The starting design is an antibody Fv that sits against a helix and adjoining loop of small ubiquitin-related modifier 3-like from Rhopalosiphum. None of the binders described here has been made or assayed, and all structures and binding effects are predictions.

Target sequence: MENILNWRHILRSLRNKKVPSEQITLKVLGQDNRVMQFKIGKITQLSKMMSAYCENTGIAYNSVRFRFDGQPVNTIDTPASLKLKEGDIIEVFQQQTGG

Starting design: VH: DVQLQESGPSLVKPSQTLSLTCSVTGDSVSRGVWSWIRKFPGNRLEYMGYVNYGGSTYYNPSLKSRISITRDTSKNQYYLDLNSVTTEDTATYYCANLSGGYWGQGTLVTVSA VL: DIVLTQSPATLSVTPGNSVSLSCRASQSVEFLLHWYQQKSHESPRLLIKYAETRMSGIPSRFRGRGRGTRFRLSINSVETEDFGMYFCQQGYSLPLTFGGGTKLEIK

Numbering is sequential along each chain, and binder residues are marked heavy or light.

The heavy chain covers target residues Asn56, Thr57 and Gly58. Heavy Val33 rests on this stretch, while heavy Asn52 and Tyr50 hydrogen-bond to the target backbone at Thr57 and Gly58, respectively. Heavy Tyr53 lies against target Arg34 and Thr57, and heavy Ser99 meets target Glu55 and Asn56.

Light Phe31, Leu32 and Tyr50 gather around Ser51 on the target helix, where light Lys49 forms a salt bridge with target Glu55. Light Leu94 and Tyr92 extend the interface across target Ala60, Tyr61 and Asn62. Each mutant is built from the best design so far, called the parent.

## Mutant 1

Heavy G32L and L98G replace residues that graze target Asn56 and Glu55, respectively. Benchmarked against the parent, the mutant ranks lower for predicted binding. Heavy Leu32 now rests on target Trp7 and Asn56, so lost contact does not explain the result. Removing one glycine and adding another may alter the shapes these loops prefer.

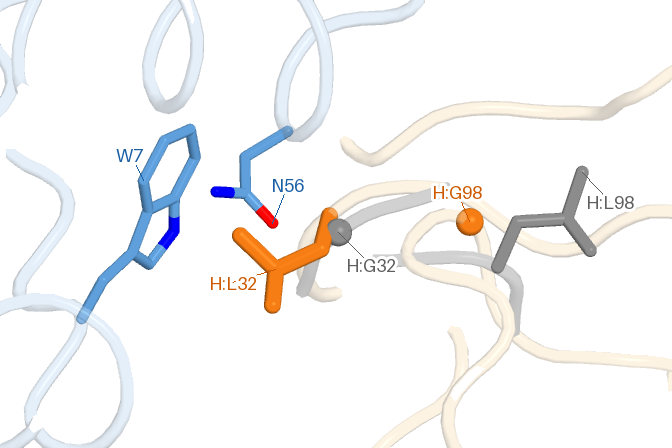
Heavy G32L and L98G near target Trp7 and Asn56, with the parent laid onto the mutant's pose, old side chains gray, new ones orange and target residues blue. Each close-up shows one of several predicted models, with close polar atoms joined by dashes; the description keeps to bonds found in a majority of the models.

## Mutant 2

Heavy L98N accompanies light S93G and L94R. Heavy Leu98 grazes target Glu55, light Ser93 brushes target Ala60 and Asn62, and light Leu94 rests on that alanine. The substitutions are predicted to make the Fv bind worse. Heavy Asn98 and light Arg94 gain hydrogen bonds to the target backbone at Glu55 and Gly58, but heavy Ser99 loses its packing against the glutamate. The new bonds may not repay the cost of drawing polar groups out of water.

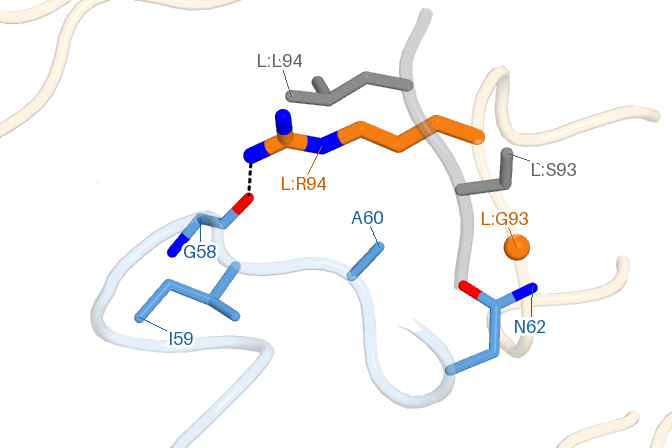
Light L94R and S93G beside target Gly58, Ile59, Ala60 and Asn62.

## Mutant 3

Heavy R31E and light L96K change residues with no stable target contact. The mutant is expected to engage the target more strongly than the parent, and both substitutions are carried forward. Heavy Glu31 only brushes target Trp7, and light Lys96 has no steady partner, so direct contacts explain little. The new charges may better complement the nearby target surface.

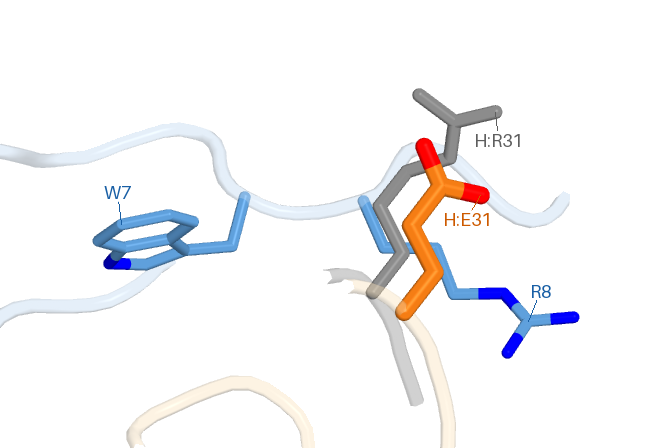
Heavy R31E near target Trp7 and Arg8.

## Mutant 4

Heavy Y53F removes the hydroxyl from the ring lying against target Arg34 and Thr57, and light L94F enlarges the residue on target Ala60. Against the parent, this mutant ranks far lower for predicted binding. Heavy Phe53 keeps the ring's contacts, and light Phe94 also reaches target Gly58 and Ile59. The contacts show no obvious defect, though the missing hydroxyl or a poorer fit at the loop could matter.

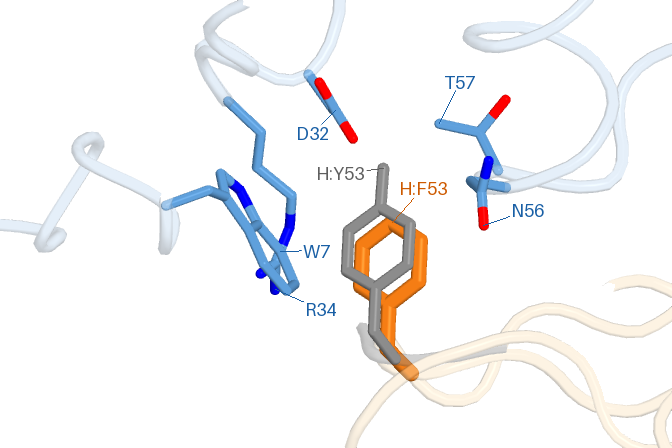
Heavy Y53F with target Arg34, Thr57 and neighboring residues.

## Mutant 5

Heavy Y50L and Y53S replace the tyrosine bonded to target Gly58 and the one against target Arg34 and Thr57. Light S93A alters a residue skimming target Ala60 and Asn62. Together they worsen computed binding. The pose shifts, heavy Leu50 touches target Gly58 without a hydrogen bond, and heavy Ser53 scarcely reaches target Arg34. Losing the tyrosines plausibly loosens the heavy chain's hold.

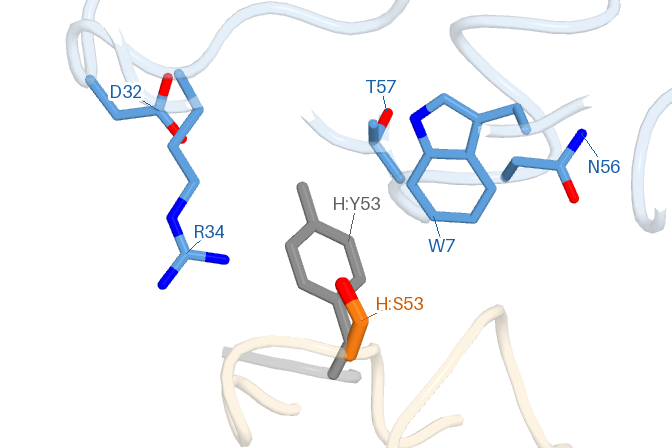
Heavy Y53S with target Arg34, Thr57 and their surroundings.

## Mutant 6

Heavy V33I and N52L are combined with light Y50H. The original residues, in order, cover target Asn56 to Gly58, bond to the target Thr57 backbone and bond to target Glu55. The mutant is predicted to engage the target far less strongly than the parent. No reliable pose emerges, so its contacts are unknown, although a leucine side chain cannot supply the asparagine's hydrogen bond.

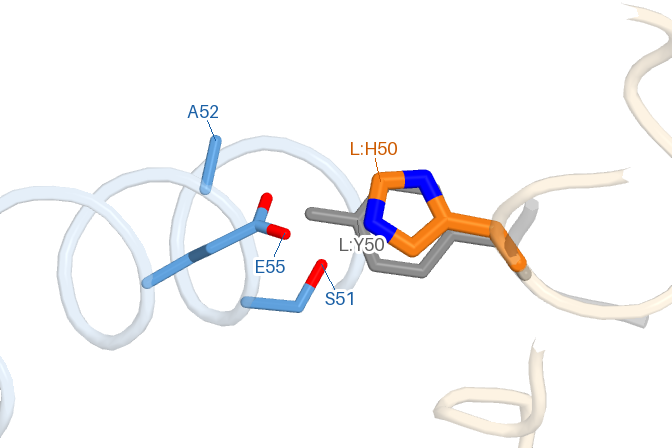
Light Y50H, laid onto the parent's pose, near target Ser51, Ala52 and Glu55.

## Mutant 7

Heavy L98H changes a marginal contact with target Glu55, and light F31L removes the ring on target Ser47 and Ser51. Compared with the parent, the mutant ranks far lower for modelled binding. Heavy His98 settles against target Glu55, but the pose moves and heavy Ser99 loses its hold on target Glu55 and Asn56. Light Leu31 merely grazes target Gln45 and Ser47. Either substitution could be unseating the Fv from the helix.

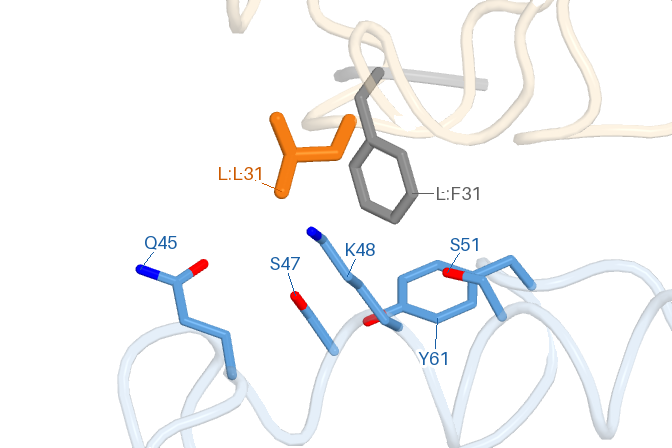
Light F31L near target Gln45, Ser47, Lys48, Ser51 and Tyr61.

## Mutant 8

Light L32M changes the residue against target Ser51 and Tyr61, and light K49R changes the salt-bridge partner of target Glu55. The pair is expected to make the Fv bind worse. Both new residues keep those interactions, and light Tyr50 adds packing against target Glu55, so the contacts leave the decline unexplained.

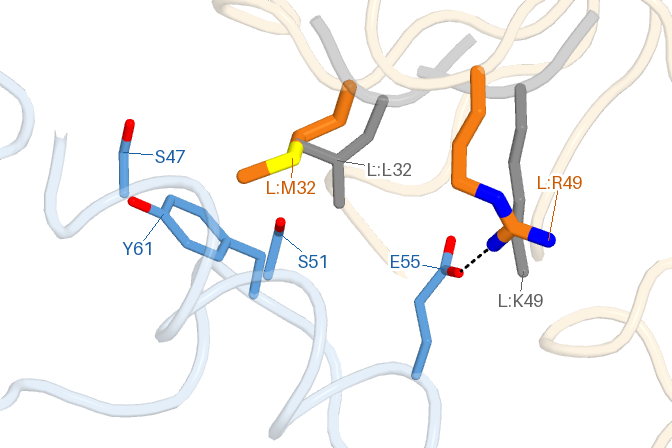
Light L32M and K49R with target Ser47, Ser51, Glu55 and Tyr61.

## Mutant 9

Heavy G54S and light G91S replace glycines that skim target Arg34 and Tyr61, respectively. The mutant is predicted to engage the target more strongly, and it becomes the parent. The serines make the same faint contacts, which do not account for the gain. Serine allows less backbone freedom than glycine, so one or both may steady a binding loop.

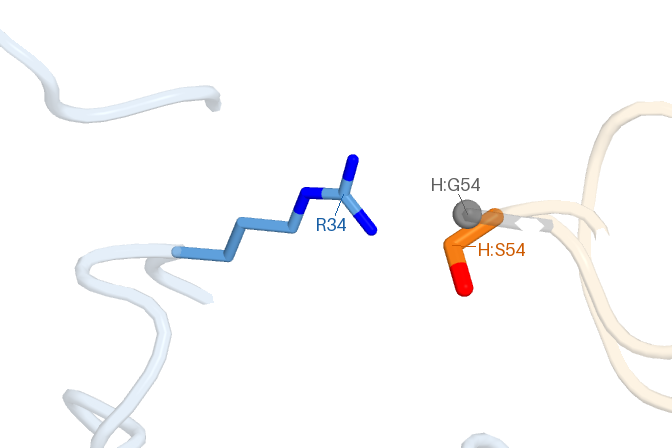
Heavy G54S beside target Arg34.

## Mutant 10

Heavy V33K puts a charge where valine covers target Asn56 to Gly58, and light L94W puts a large ring where leucine meets target Ala60. Benchmarked against the parent, the mutant ranks far lower for predicted binding. The Fv cannot be placed on the target with confidence. One or both side chains may be too large for these close-fitting sites.

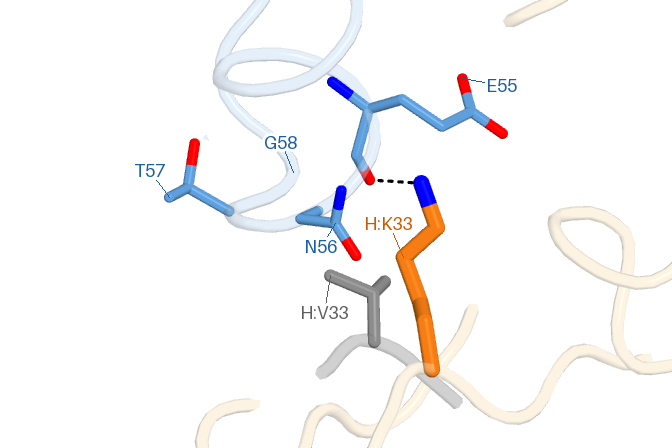
Heavy V33K with target Glu55, Asn56, Thr57 and Gly58.

## Mutant 11

Heavy V33N and S99K accompany light K49N. The valine covers target Asn56 to Gly58, the serine touches target Glu55 and bonds to Asn56, and the lysine pairs with target Glu55. These substitutions make computed binding far worse.

Heavy Asn33 retains only target Asn56, while heavy Lys99 lies against target Glu55 and Asn56. Light Asn49 and Tyr50 make no bond to the glutamate, but light Lys96 takes over the salt bridge. Because the charge remains paired, the reduced loop coverage or the bulk of heavy Lys99 may matter more.

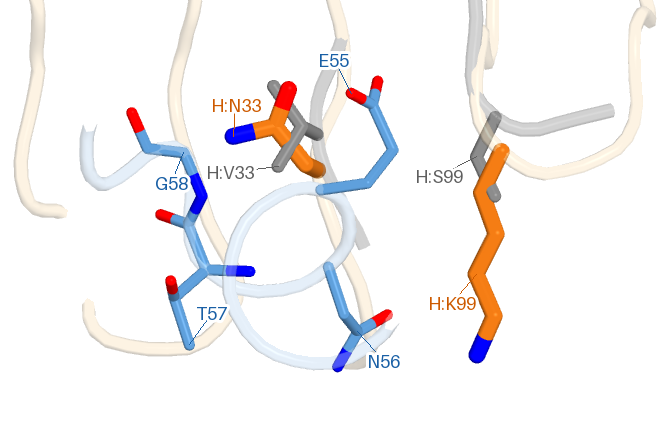
Heavy V33N and S99K along target Glu55 to Gly58.

## Mutant 12

Light Y92H replaces a tyrosine that lies against target Tyr61 and Asn62 and bonds to them backbone to backbone. Light L94W replaces the leucine on target Ala60. The mutant is expected to engage the target far less strongly than the parent. Light Trp94 spreads over target Gly58 to Ala60, while light His92 keeps only glancing contact. Since histidine has the same backbone groups, the lost bonds suggest that the loop sits differently.

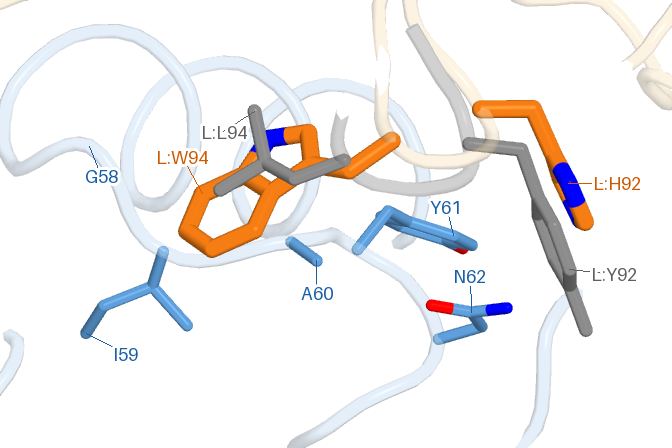
Light Y92H and L94W along target Gly58 to Asn62.

## Mutant 13

Heavy N52V removes the amide bonded to the target Thr57 backbone, and light E30S shortens a residue brushing target Tyr61 and Thr75. Relative to the parent, predicted binding ranks far lower. Heavy Val52 only grazes target Thr57 and Gly58, and light Ser30 makes no lasting contact. The missing hydrogen bond is a likely cause, though its effect is not isolated.

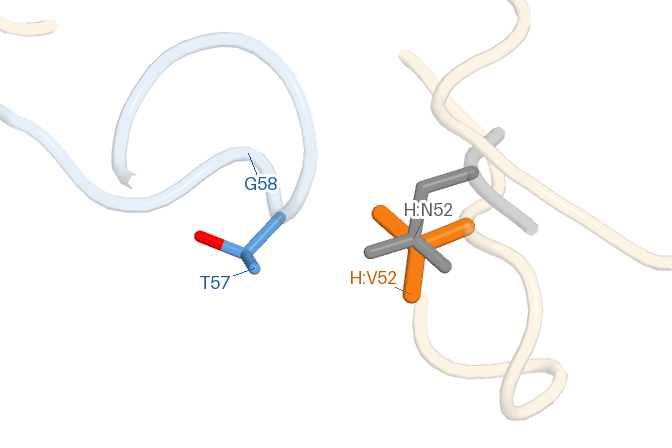
Heavy N52V beside target Thr57 and Gly58.

## Mutant 14

Heavy Y50N and light Y50L replace tyrosines that hydrogen-bond to target Gly58 and Glu55, respectively. The pair is predicted to make the Fv bind far worse. Heavy Asn50 loses steady contact, apparently being too short, while light Leu50 keeps the tyrosine's packing against target Ser51 but not its bond. Losing these polar links without replacement probably drives the decline.

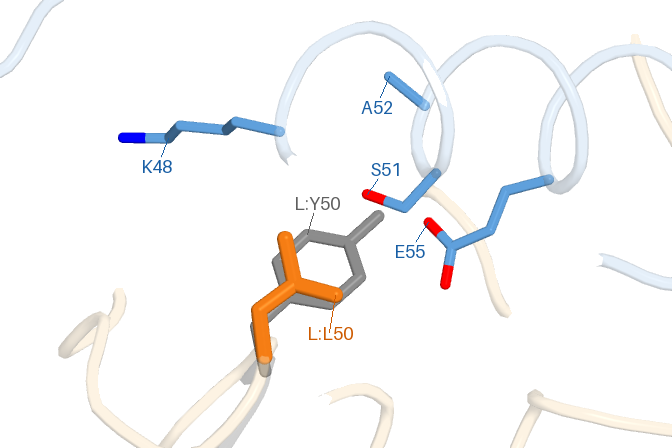
Light Y50L near target Lys48, Ser51, Ala52 and Glu55.

## Mutant 15

Heavy S54Q lengthens a residue skimming target Arg34, and light F31M replaces a ring that now spans target Ser47, Ser51 and Tyr61. As modelled, the mutant engages the target less strongly than the parent. Heavy Gln54, light Thr53 and light Arg67 gain hydrogen bonds to target Asp32, Lys48 and Thr75, respectively, but light Met31 holds only target Ser47. Peripheral bonds seem a poor exchange for broad aromatic packing.

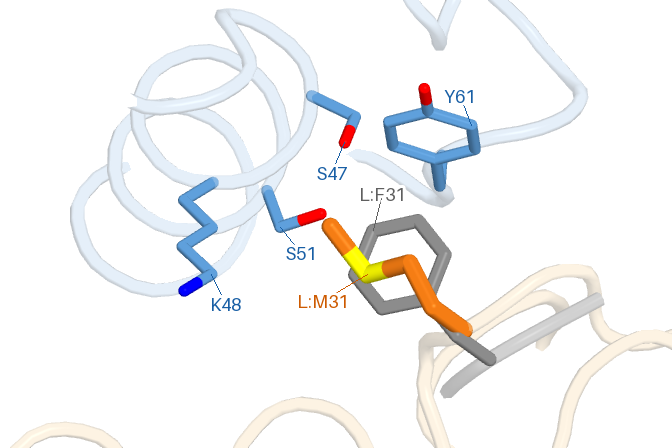
Light F31M with target Ser47, Lys48, Ser51 and Tyr61.

## Mutant 16

Heavy L98F, light K49S and light Y50N all lie around target Glu55. The leucine grazes it, the lysine forms a salt bridge with it, and the tyrosine bonds to it while resting on target Ser51. Benchmarked against the parent, the mutant ranks higher for predicted binding and is carried forward.

Light Ser49 has no stable contact, light Asn50 hydrogen-bonds to target Ser51, and heavy Phe98 remains marginal. Target Glu55 now takes a salt bridge from light Lys96 and a hydrogen bond from light Ser91, both introduced earlier. Light Phe31 also reaches target Thr75. This exchange of partners may underlie the gain, which cannot be assigned to any single substitution.

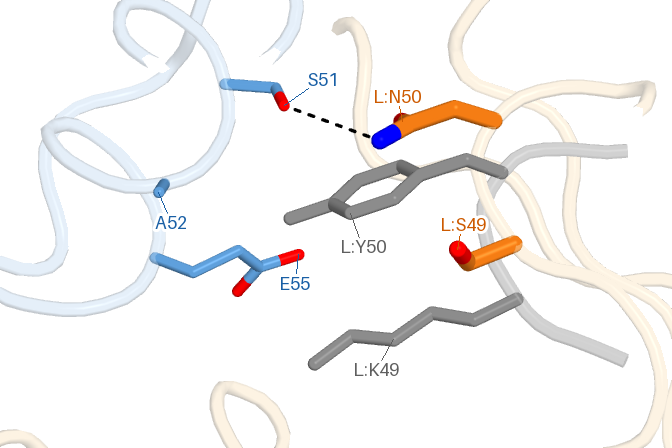
Light Y50N and K49S near target Ser51, Ala52 and Glu55.

## Mutant 17

Heavy G32H adds a side chain where glycine brushes target Asn56, and light L94V shortens the residue on target Ala60. The substitutions make computed binding far worse. Light Val94 keeps its contact, heavy His32 finds no steady partner, and heavy Phe98 gains packing against target Glu55 and Gly58. However, heavy Val33 leaves target Asn56, heavy Asn52 loses its bond to target Thr57, and light Phe31 leaves target Thr75. These indirect losses probably outweigh the added packing.

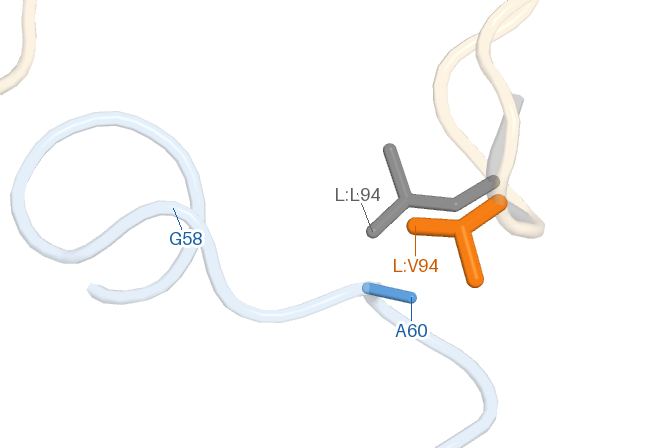
Light L94V beside target Gly58 and Ala60.

## Mutant 18

Heavy Y50T replaces the tyrosine bonded to target Gly58, and light L32G removes the side chain against target Tyr61. The mutant is predicted to engage the target far less strongly than the parent. Neither new residue holds a contact, and the pose shifts. Heavy Phe98 and Ser99 gain contacts at target Glu55 and Asn56, but heavy Asn52 loses its bond and light Phe31 leaves target Ser47 and Ser51. One or both original side chains likely help position the whole Fv.

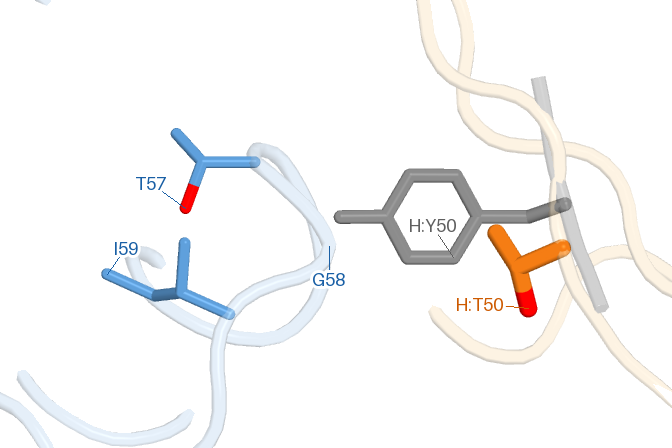
Heavy Y50T near target Thr57, Gly58 and Ile59.

## The final design and what the target favors

The best design is mutant 16, which carries heavy R31E, G54S and L98F with light K49S, Y50N, G91S and L96K. It ranks far above the starting design for predicted binding, and its interface is modelled with confidence.

Final design: VH: DVQLQESGPSLVKPSQTLSLTCSVTGDSVSEGVWSWIRKFPGNRLEYMGYVNYSGSTYYNPSLKSRISITRDTSKNQYYLDLNSVTTEDTATYYCANFSGGYWGQGTLVTVSA VL: DIVLTQSPATLSVTPGNSVSLSCRASQSVEFLLHWYQQKSHESPRLLISNAETRMSGIPSRFRGRGRGTRFRLSINSVETEDFGMYFCQQSYSLPKTFGGGTKLEIK

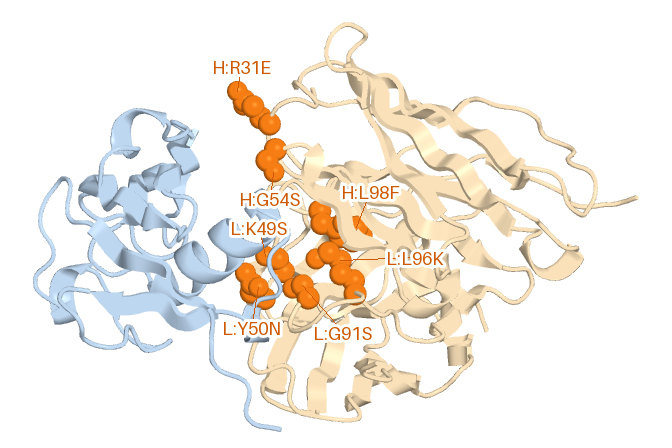
The final complex, with the target pale blue, the binder pale orange and side chains that differ from the start shown as orange spheres.

Every mutant combines substitutions, so preferences at single positions are inferences. Along target Asn56 to Gly58, the predictions favor a compact nonpolar residue, heavy Val33, and side chains able to hydrogen-bond to the target backbone, heavy Tyr50 and Asn52. Beside them, they favor keeping heavy Tyr53 against target Arg34 and the small heavy Ser99 against target Glu55.

On the light chain, they favor aromatic Phe31 across the target helix, Leu32 and Tyr92 around target Tyr61, and a medium-sized aliphatic residue, Leu94, on target Ala60. Target Glu55 appears best served by a positive partner and a hydrogen-bond donor, here light Lys96 and Ser91, with light Asn50 bonding to target Ser51 nearby.

The predictions argue against shrinking the aromatics at heavy positions 50 and 53 or light positions 31 and 92, making heavy position 52 nonpolar, adding bulk at heavy Gly32, or replacing heavy Val33 or light Leu94. They favor preserving this central fit over adding contacts at its expense.